# Exploring substitutions in a nanobody against an Aspergillus protein

The target is an NAD(P)-binding domain-containing protein from Aspergillus.

Target sequence: MLIAVVPASPKTGQAAIRALLNSTQTTKPISVKGVYRDLARVSEEFLSNPHFQAVKGDVSDATSLDLTGVDAVLAITPPRYDGSDILACARTASENTRLAIQKSGSVKRLVLLSSMGAEHESGTVGFFSVHL

Starting nanobody, numbered sequentially rather than by an antibody scheme: QVQLVETGGGLVQPGGSLRLSCAASGFTFSPYLMGWARQVPGKGLEWVSYIFKSGTIRYQDSVKGRFTISRDNAKSTVYLQMNSLKPEDTAVYYCATRHYDSSRGQIGRSWGQGTQVTVSS

Predicted starting complex, target first:
């Protein structure tokens, strides 16, 4: 089972990768594809794990998102923006992820997670699961 | 193209020592990690030791205190000094890297062809 975390570099994305790689599920090992705009952001923690793969991709560019062979997508929304474009950026990222899911032909499930920090937000993590 | 060339394997008696070397080339940027895995007869492939770009080092528990990994960044070479060798260390030792693969836009993994280490009286 191959799960993509999109994008992978936010703290919520890193926590999701860690949880998936450390999963004790007995029926099937979980492999994780982390999608990074900048591959320099990949944590050393994950690099020695044989079930971890890091790929370059940008949610602002649908053609950059290669979800070939991916069974499920865990989409991380940005924690915050400092401008009036927050809804446009979130809509563009969601649309691009949806297009990449369609192109893959393999993705069966989408989980949406909100990335909420403690500094200026409630610290609440929200998620939605969509069966495709 | 990334190339990894291992040397230094051979036959050694229990308690002996060997030094493995891996010359690496073809990276666009310094690799994220370099290290060693081994294929033990009748077992799967297992990691032995890695050194990360940060300088962090890890060892499998069974080799701690006996094996020492080091790297020479100027030569893109990683070494494994193996002391107090035991029959259970008998394996094919592979050099391994995780590195930027620009042609695929990913962090790739490369393996050497392996070098045989045999510990037998």
């Amino acid at each position: 089972m191959l799960i993509a975390v999109v994008p992978a570099s936010p703290k919520t994305g890193q926590a999701a990768i860690r949880a998936l790689l450390n999963s004790t599920q007995t029926t099937k090992p979980i492999s994780v594809k982390g999608v990074y705009r900048d591959l320099a952001r990949v944590s050393e923690e994950f690099l020695s794990n044989p079930h971890f793969q890091a790929v370059k991709g940008d949610v602002s560019d649908a053609t950059s998102l290669d979800l070939t062979g991916v069974d499920a997508v865990l989409a991380i929304t940005p924690p915050r923006y400092d401008g009036s474009d927050i809804l446009a950026c979130a809509r563009t990222a969601s649309e691009n992820t949806r297009l990449a899911i369609q192109k893959s032909g393999s993705v069966k499930r989408l989980v949406l997670l909100s990335s909420m920090g403690a500094e200026h937000e409630s610290g609440t993590v929200g998620f939605f699961s969509v069966h495709l | 193209q990334v190339q990894l060339v291992e040397t230094g394997g051979g036959l050694v008696q229990p308690g002996g020592s060997l030094r493995l070397s891996c010359a690496a080339s073809g990276f666009t940027f310094s690799p994220y990690l370099m290290g060693w895995a081994r294929q033990v007869p009748g077992k799967g492939l297992e990691w032995v030791s890695y050194i990360f770009k940060s300088g962090t080092i890890r060892y499998q528990d069974s080799v701690k205190g006996r094996f020492t990994i080091s790297r020479d960044n100027a030569k893109s070479t990683v070494y494994l000094q193996m002391n107090s060798l035991k029959p259970e260390d008998t394996a094919v030792y592979y050099c391994a890297t995780r590195h930027y693969d620009s042609s695929r836009g990913q962090i790739g993994r490369s393996w050497g062809q392996g070098t045989q280490v045999t510990v037998s009286s």

All structures here are predicted, and every outcome is computed from them rather than measured.

## Q106R

Q106R, in the binder's CDR3, ranks about level with the starting design, which remains the reference. The glutamine hydrogen-bonds to target Q53 and rests against target V55, on a strand. Arginine keeps only the V55 contact, so the hydrogen bond appears dispensable.

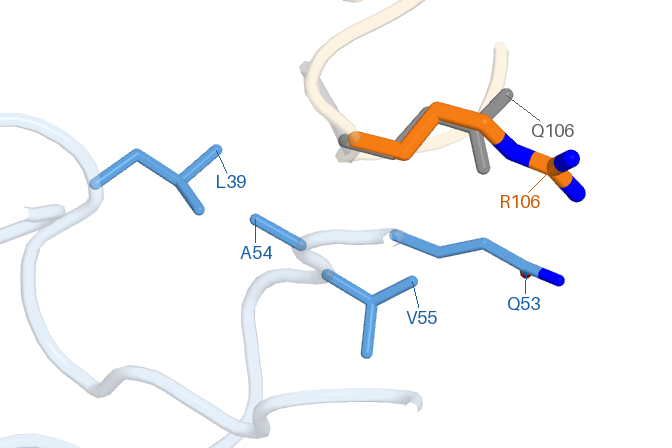
Q106R beside target Q53, A54 and V55, with the old side chain gray, the new one orange and target residues blue. In every panel, a dashed line is a polar contact in that particular model; the discussion ignores those that don't recur across predictions.

## S30G, Y32P, G105N and Q106R

With S30G and Y32P in CDR1 and G105N and Q106R in CDR3, the modelled interaction gets stronger, and this variant becomes the reference. Binder N105 retains glycine's backbone hydrogen bond with target K56 and adds packing against it. P32 only grazes target L47, where tyrosine made fuller contact, but binder F52 now reaches that leucine. Position 30 has no steady contact either way. Q106R was neutral alone, which points toward the other substitutions without singling one out.

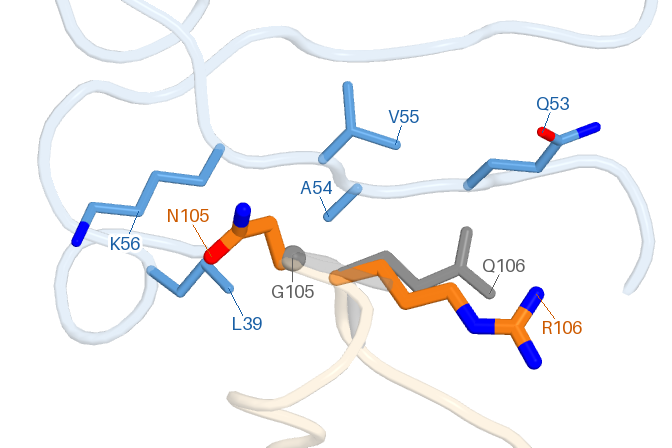
Q106R and G105N alongside target Q53, A54, V55 and K56.

## R106V and R109F

The CDR3 pair R106V and R109F leaves the ranking essentially unchanged and is not kept. Valine preserves the contact with target V55. Phenylalanine trades arginine's hydrogen bond to the backbone of target N49 for packing against P50 in the same loop, while binder R98 picks up a bond to the N49 backbone. These gains and losses may balance.

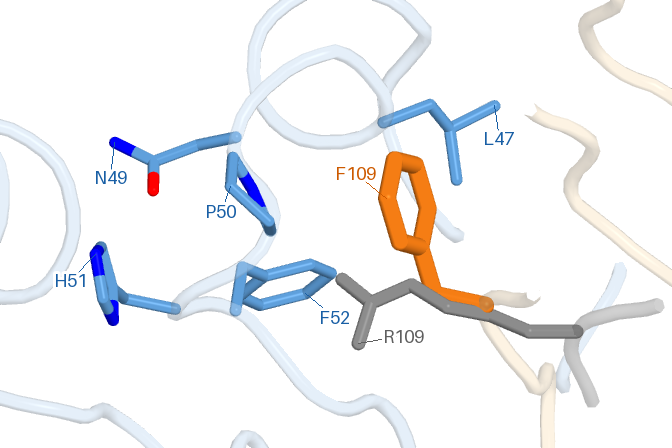
R109F near target L47, N49 and P50.

## S54L and N105Q

Combining S54L in CDR2 with N105Q in CDR3 weakens the modelled interaction, so the reference stands. Binder S54 hydrogen-bonds to E44 on a target helix, whereas leucine has no hydroxyl to offer and hardly meets it. Q105 keeps asparagine's contacts with target K56, and binder I107 loses touch with target V42. The missing serine bond is a plausible cause, though the substitutions are not separated.

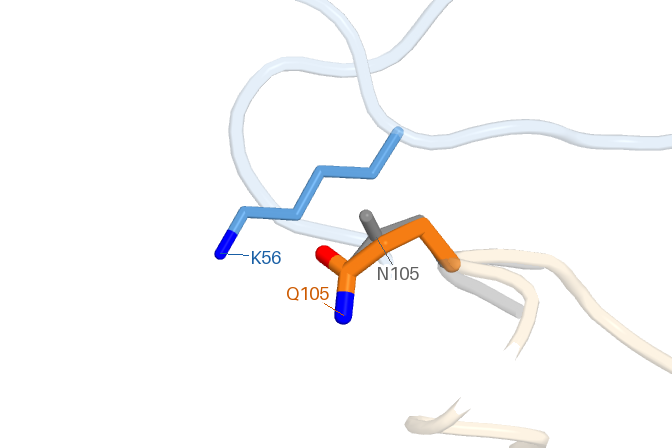
N105Q next to target K56.

## F52I

F52I, in CDR2, ranks worse and is dropped. The binder's phenylalanine spans target E44 and L47, but isoleucine reaches only E44. The shorter, branched side chain probably cannot cover the leucine as a flat aromatic ring does.

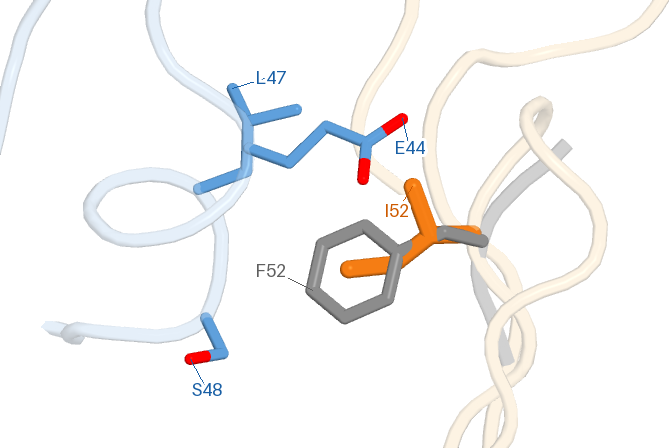
F52I facing target E44, L47 and S48.

## I107W

The CDR3 substitution I107W makes the modelled interaction far weaker and is discarded. Binder I107 nestles among target L39, V42, L47 and A54, and its backbone hydrogen-bonds with that of A54. With tryptophan, the complex cannot be predicted reliably. This hydrophobic pocket likely has too little room for so large a ring system.

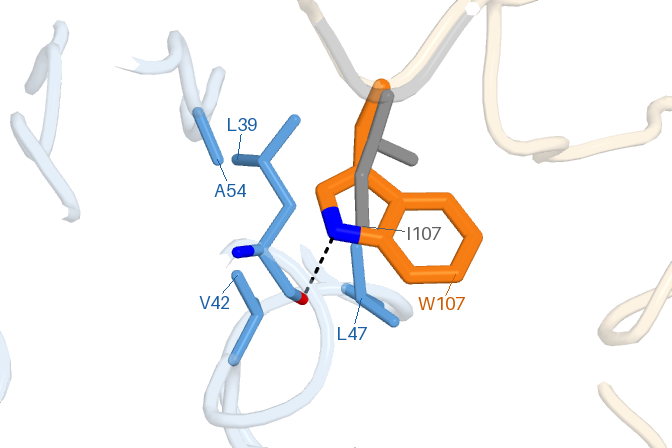
I107W among target L39, V42, L47 and A54.

## F29S and H99Y

Together, F29S in CDR1 and H99Y in CDR3 rank better and give a new reference. Neither position holds a steady target contact before or after, and binder R109 even loses its hydrogen bond to the target's N49 backbone. The contacts do not explain the gain, although an effect on loop shape is possible.

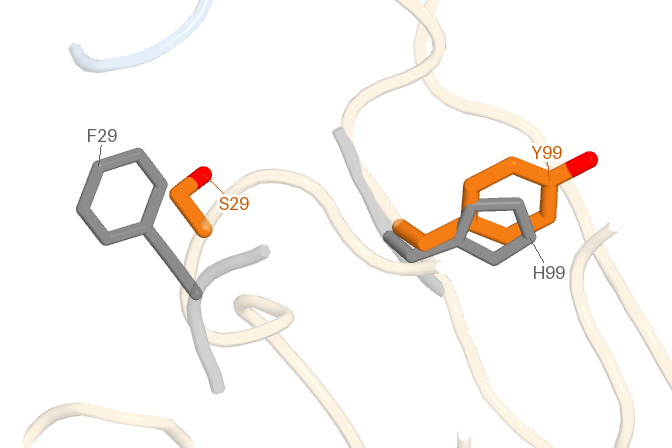
F29S and H99Y, with no target residue close enough to be drawn.

## L33I, R98K, Y100R and R106D

A variant carrying L33I in CDR1 with R98K, Y100R and R106D in CDR3 ranks far worse and is set aside. Its placement on the target is too uncertain to read. In the reference, binder L33 lies against target L47 and S48, Y100 against L39, and R106 against V55, while R98 hydrogen-bonds to the backbone of target L47 and F52. Lysine cannot reproduce arginine's spread of donors, and a charge may suit the L39 surface poorly, but any of the substitutions could contribute.

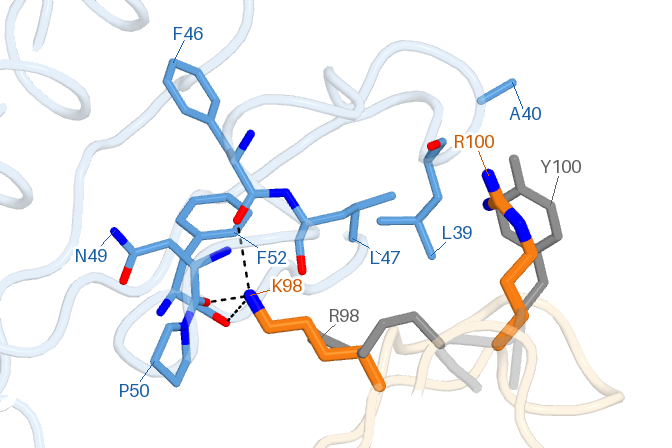
R98K and Y100R with target L39, L47, N49 and F52.

## R106Y

With R106Y in CDR3, the modelled interaction weakens, and arginine stays. Tyrosine still lies against target V55, and binder R109 gains packing with target P50. Nothing in these contacts accounts for the decline, but evidently touching V55 does not make side chains interchangeable.

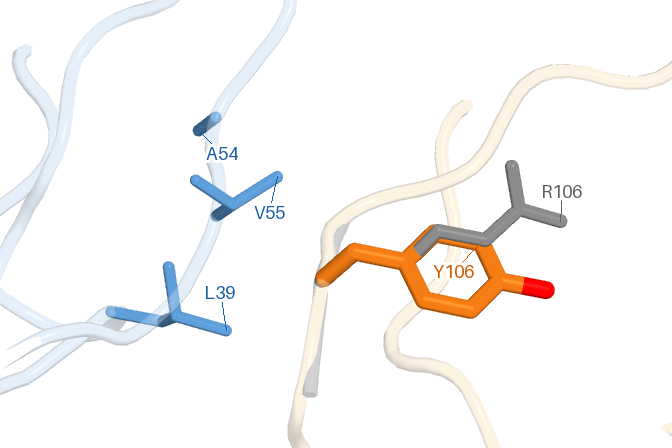
R106Y near target L39, A54 and V55.

## T56H

T56H, in CDR2, makes no appreciable difference to the ranking and is not adopted. The binder's threonine only brushes target E44, whereas histidine hydrogen-bonds to it. Binder S54 already engages this glutamate, so another partner may add little.

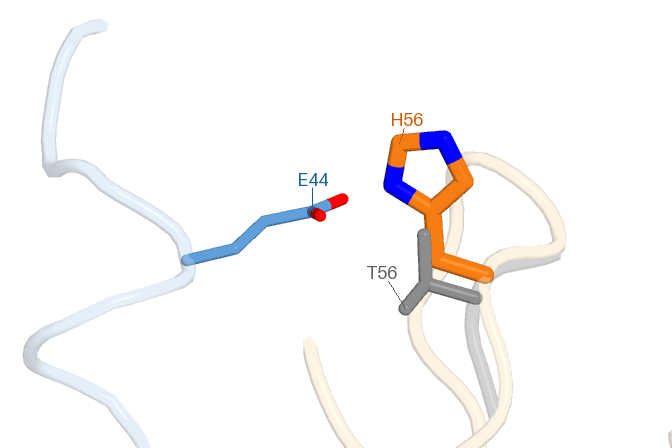
T56H beside target E44.

## R98L, R106M, G108P and R109W

Substituting R98L, R106M, G108P and R109W in CDR3 weakens the modelled interaction greatly, and the reference is retained. No dependable binding arrangement emerges. Leucine cannot make binder R98's side-chain hydrogen bonds to the target backbone. G108 has no steady contact, but proline could constrain the backbone next to I107. The effects of replacing R106, against target V55, and R109, lightly touching target N49 and P50, cannot be separated from these.

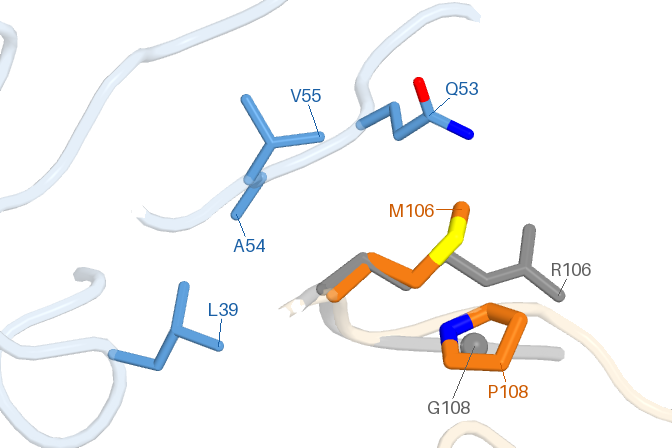
R106M and G108P along target Q53, A54 and V55.

## F52H, K53R, S54T and T56V

The CDR2 set F52H, K53R, S54T and T56V ranks far worse and is not carried forward. Binder H52 keeps contact with target E44 but loses L47, echoing F52I. T54 makes neither the backbone nor the side-chain hydrogen bond that serine made to E44, despite having a hydroxyl. R53 loses lysine's faint contact with that glutamate, while V56 settles against it. The loop seems to trade well-placed polar bonds and leucine coverage for less useful packing.

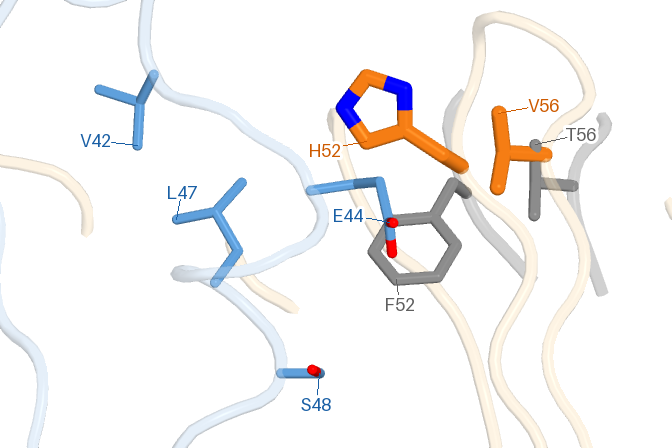
F52H and T56V around target V42, E44, L47 and S48.

## Y50S

For Y50S in CDR2, the modelled interaction stays about as strong, and the reference is unchanged. The binder's tyrosine leans on target S48, while serine makes no steady contact. That packing apparently contributes little in this design.

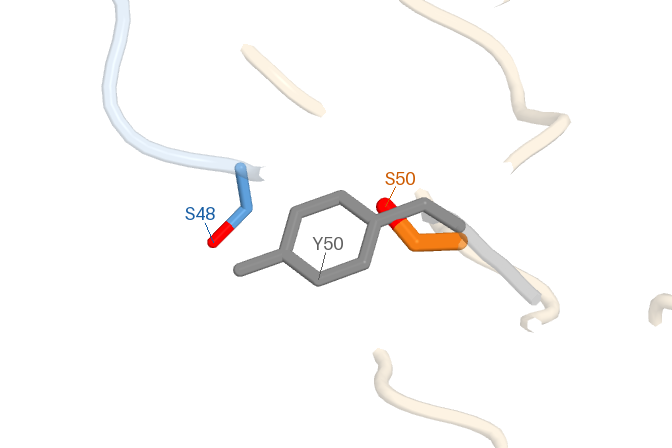
Y50S opposite target S48.

## R109F

On its own, R109F in CDR3 ranks better and becomes the reference. The arginine is by now only marginally in touch with target N49 and P50, whereas phenylalanine sits against P50, a favorable pairing of rings. Binder framework residue W47 gains packing with target S48 and a hydrogen bond to its backbone. Binder R98 gains packing with target L47 as P32 loses it.

The earlier, neutral variant with R109F also carried R106V and lacked F29S and H99Y. Arginine still bonded to target N49 in that earlier reference, so replacing it may cost less now.

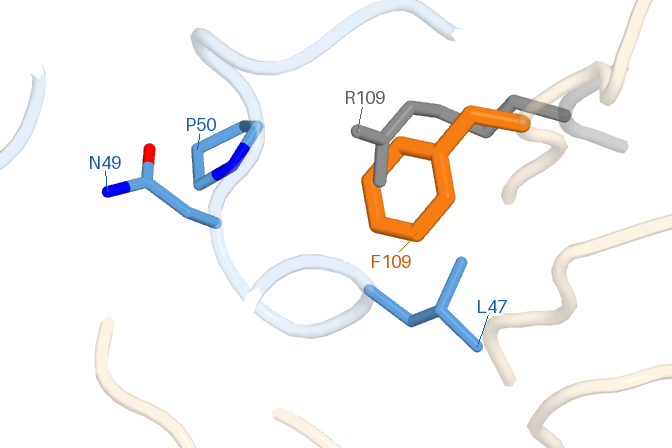
R109F with target L47, N49 and P50.

## Y50G, F52L, R98K and Y100L

When Y50G and F52L in CDR2 join R98K and Y100L in CDR3, the modelled interaction becomes far weaker, and the variant is dropped. The prediction offers no trustworthy complex. Binder Y50, now also hydrogen-bonded to target S48, loses its side chain, and the rings covering target E44, L47 and L39 give way to leucines. Lysine replaces R98, which now bonds to the backbone of target L47, N49 and F52. The combined disturbance is probably too much, though no single cause is isolated.

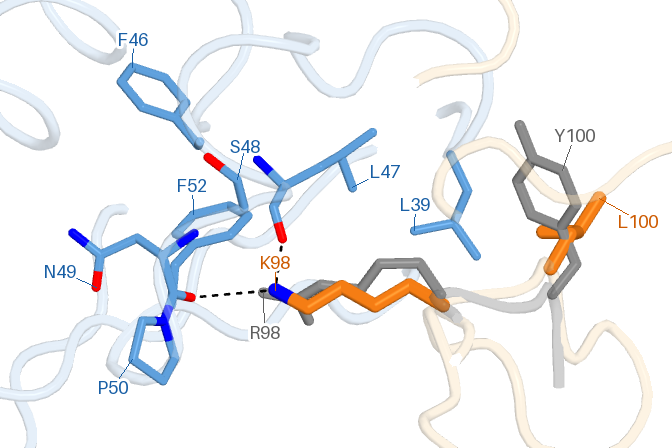
R98K and Y100L near target L39, L47, N49 and F52.

## F52K and R98I

Pairing F52K in CDR2 with R98I in CDR3 ranks far worse, leaving the reference in place. The binder's position on the target becomes uncertain. Lysine might complement target E44, but it removes the ring covering L47, and isoleucine has no side-chain donors for the target backbone. Either loss could matter.

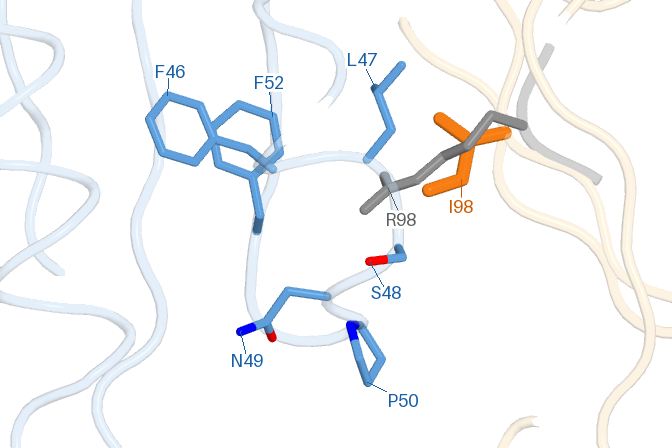
R98I, with the variant laid onto the earlier design's pose, near target L47, N49 and F52.

## F109K

F109K, in CDR3, weakens the modelled interaction, so phenylalanine stays. Lysine only skims target P50. Binder W47 loses its contacts with target S48, and R98 loses its packing with target L47, which P32 regains. This reverses the changes seen with R109F, suggesting that the ring helps seat the wider interface.

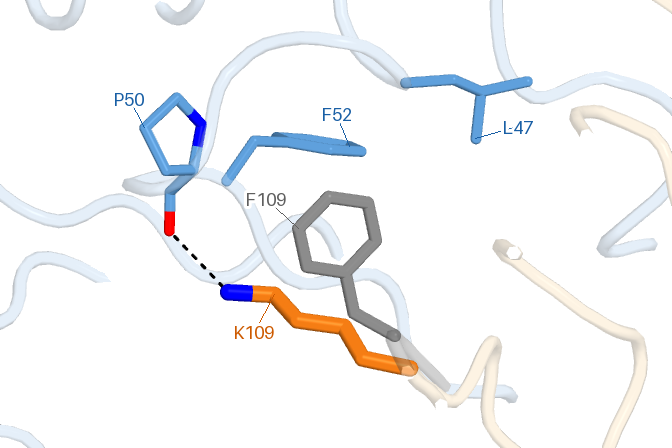
F109K beside target L47, P50 and F52.

## The final design and what the target favors

The best design carries F29S, S30G, Y32P, H99Y, G105N, Q106R and R109F. It ranks far better than the start, and its interface is predicted with confidence.

Final sequence: QVQLVETGGGLVQPGGSLRLSCAASGFTSGPPLMGWARQVPGKGLEWVSYIFKSGTIRYQDSVKGRFTISRDNAKSTVYLQMNSLKPEDTAVYYCATRYYDSSRNRIGFSWGQGTQVTVSS

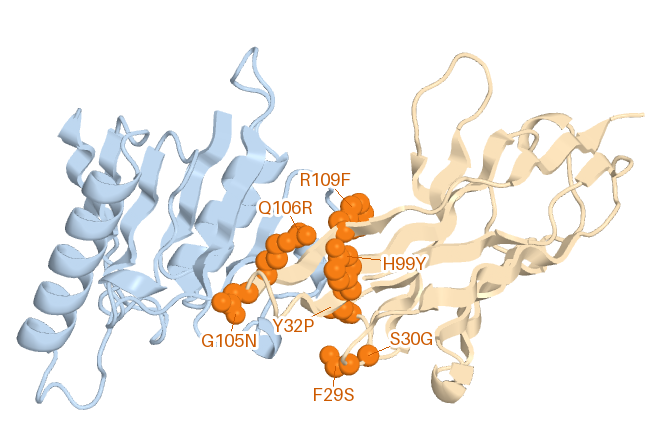
The whole final complex, with the target pale blue, the binder pale orange and side chains that differ from the start as orange spheres.

The predictions favor a compact hydrophobic side chain at binder 107, with isoleucine fitting among target L39, V42, L47 and A54. Backbone hydrogen bonds from binder 105 and 107 hold CDR3 along the target strand. They also favor phenylalanine at binder 52, spanning target E44 and L47, and at binder 109, against target P50. Single substitutions support the choices at 52, 107 and 109.

Arginine at binder 98, bonding to the target backbone, and serine at binder 54, bonding to target E44, also look worth keeping. Every variant replacing either ranks worse, though always with other substitutions present. The same caveat applies to binder L33 and Y100, which cover target L47 and L39. There is more latitude at binder 50 and 56, and glutamine and arginine serve similarly at 106.

The predictions disfavor tryptophan at binder 107, isoleucine at 52, tyrosine at 106 and lysine at 109. Overall, they favor well-fitted nonpolar contacts alongside hydrogen bonds to the target's backbone and E44, and an added hydrogen bond alone need not strengthen the modelled interaction.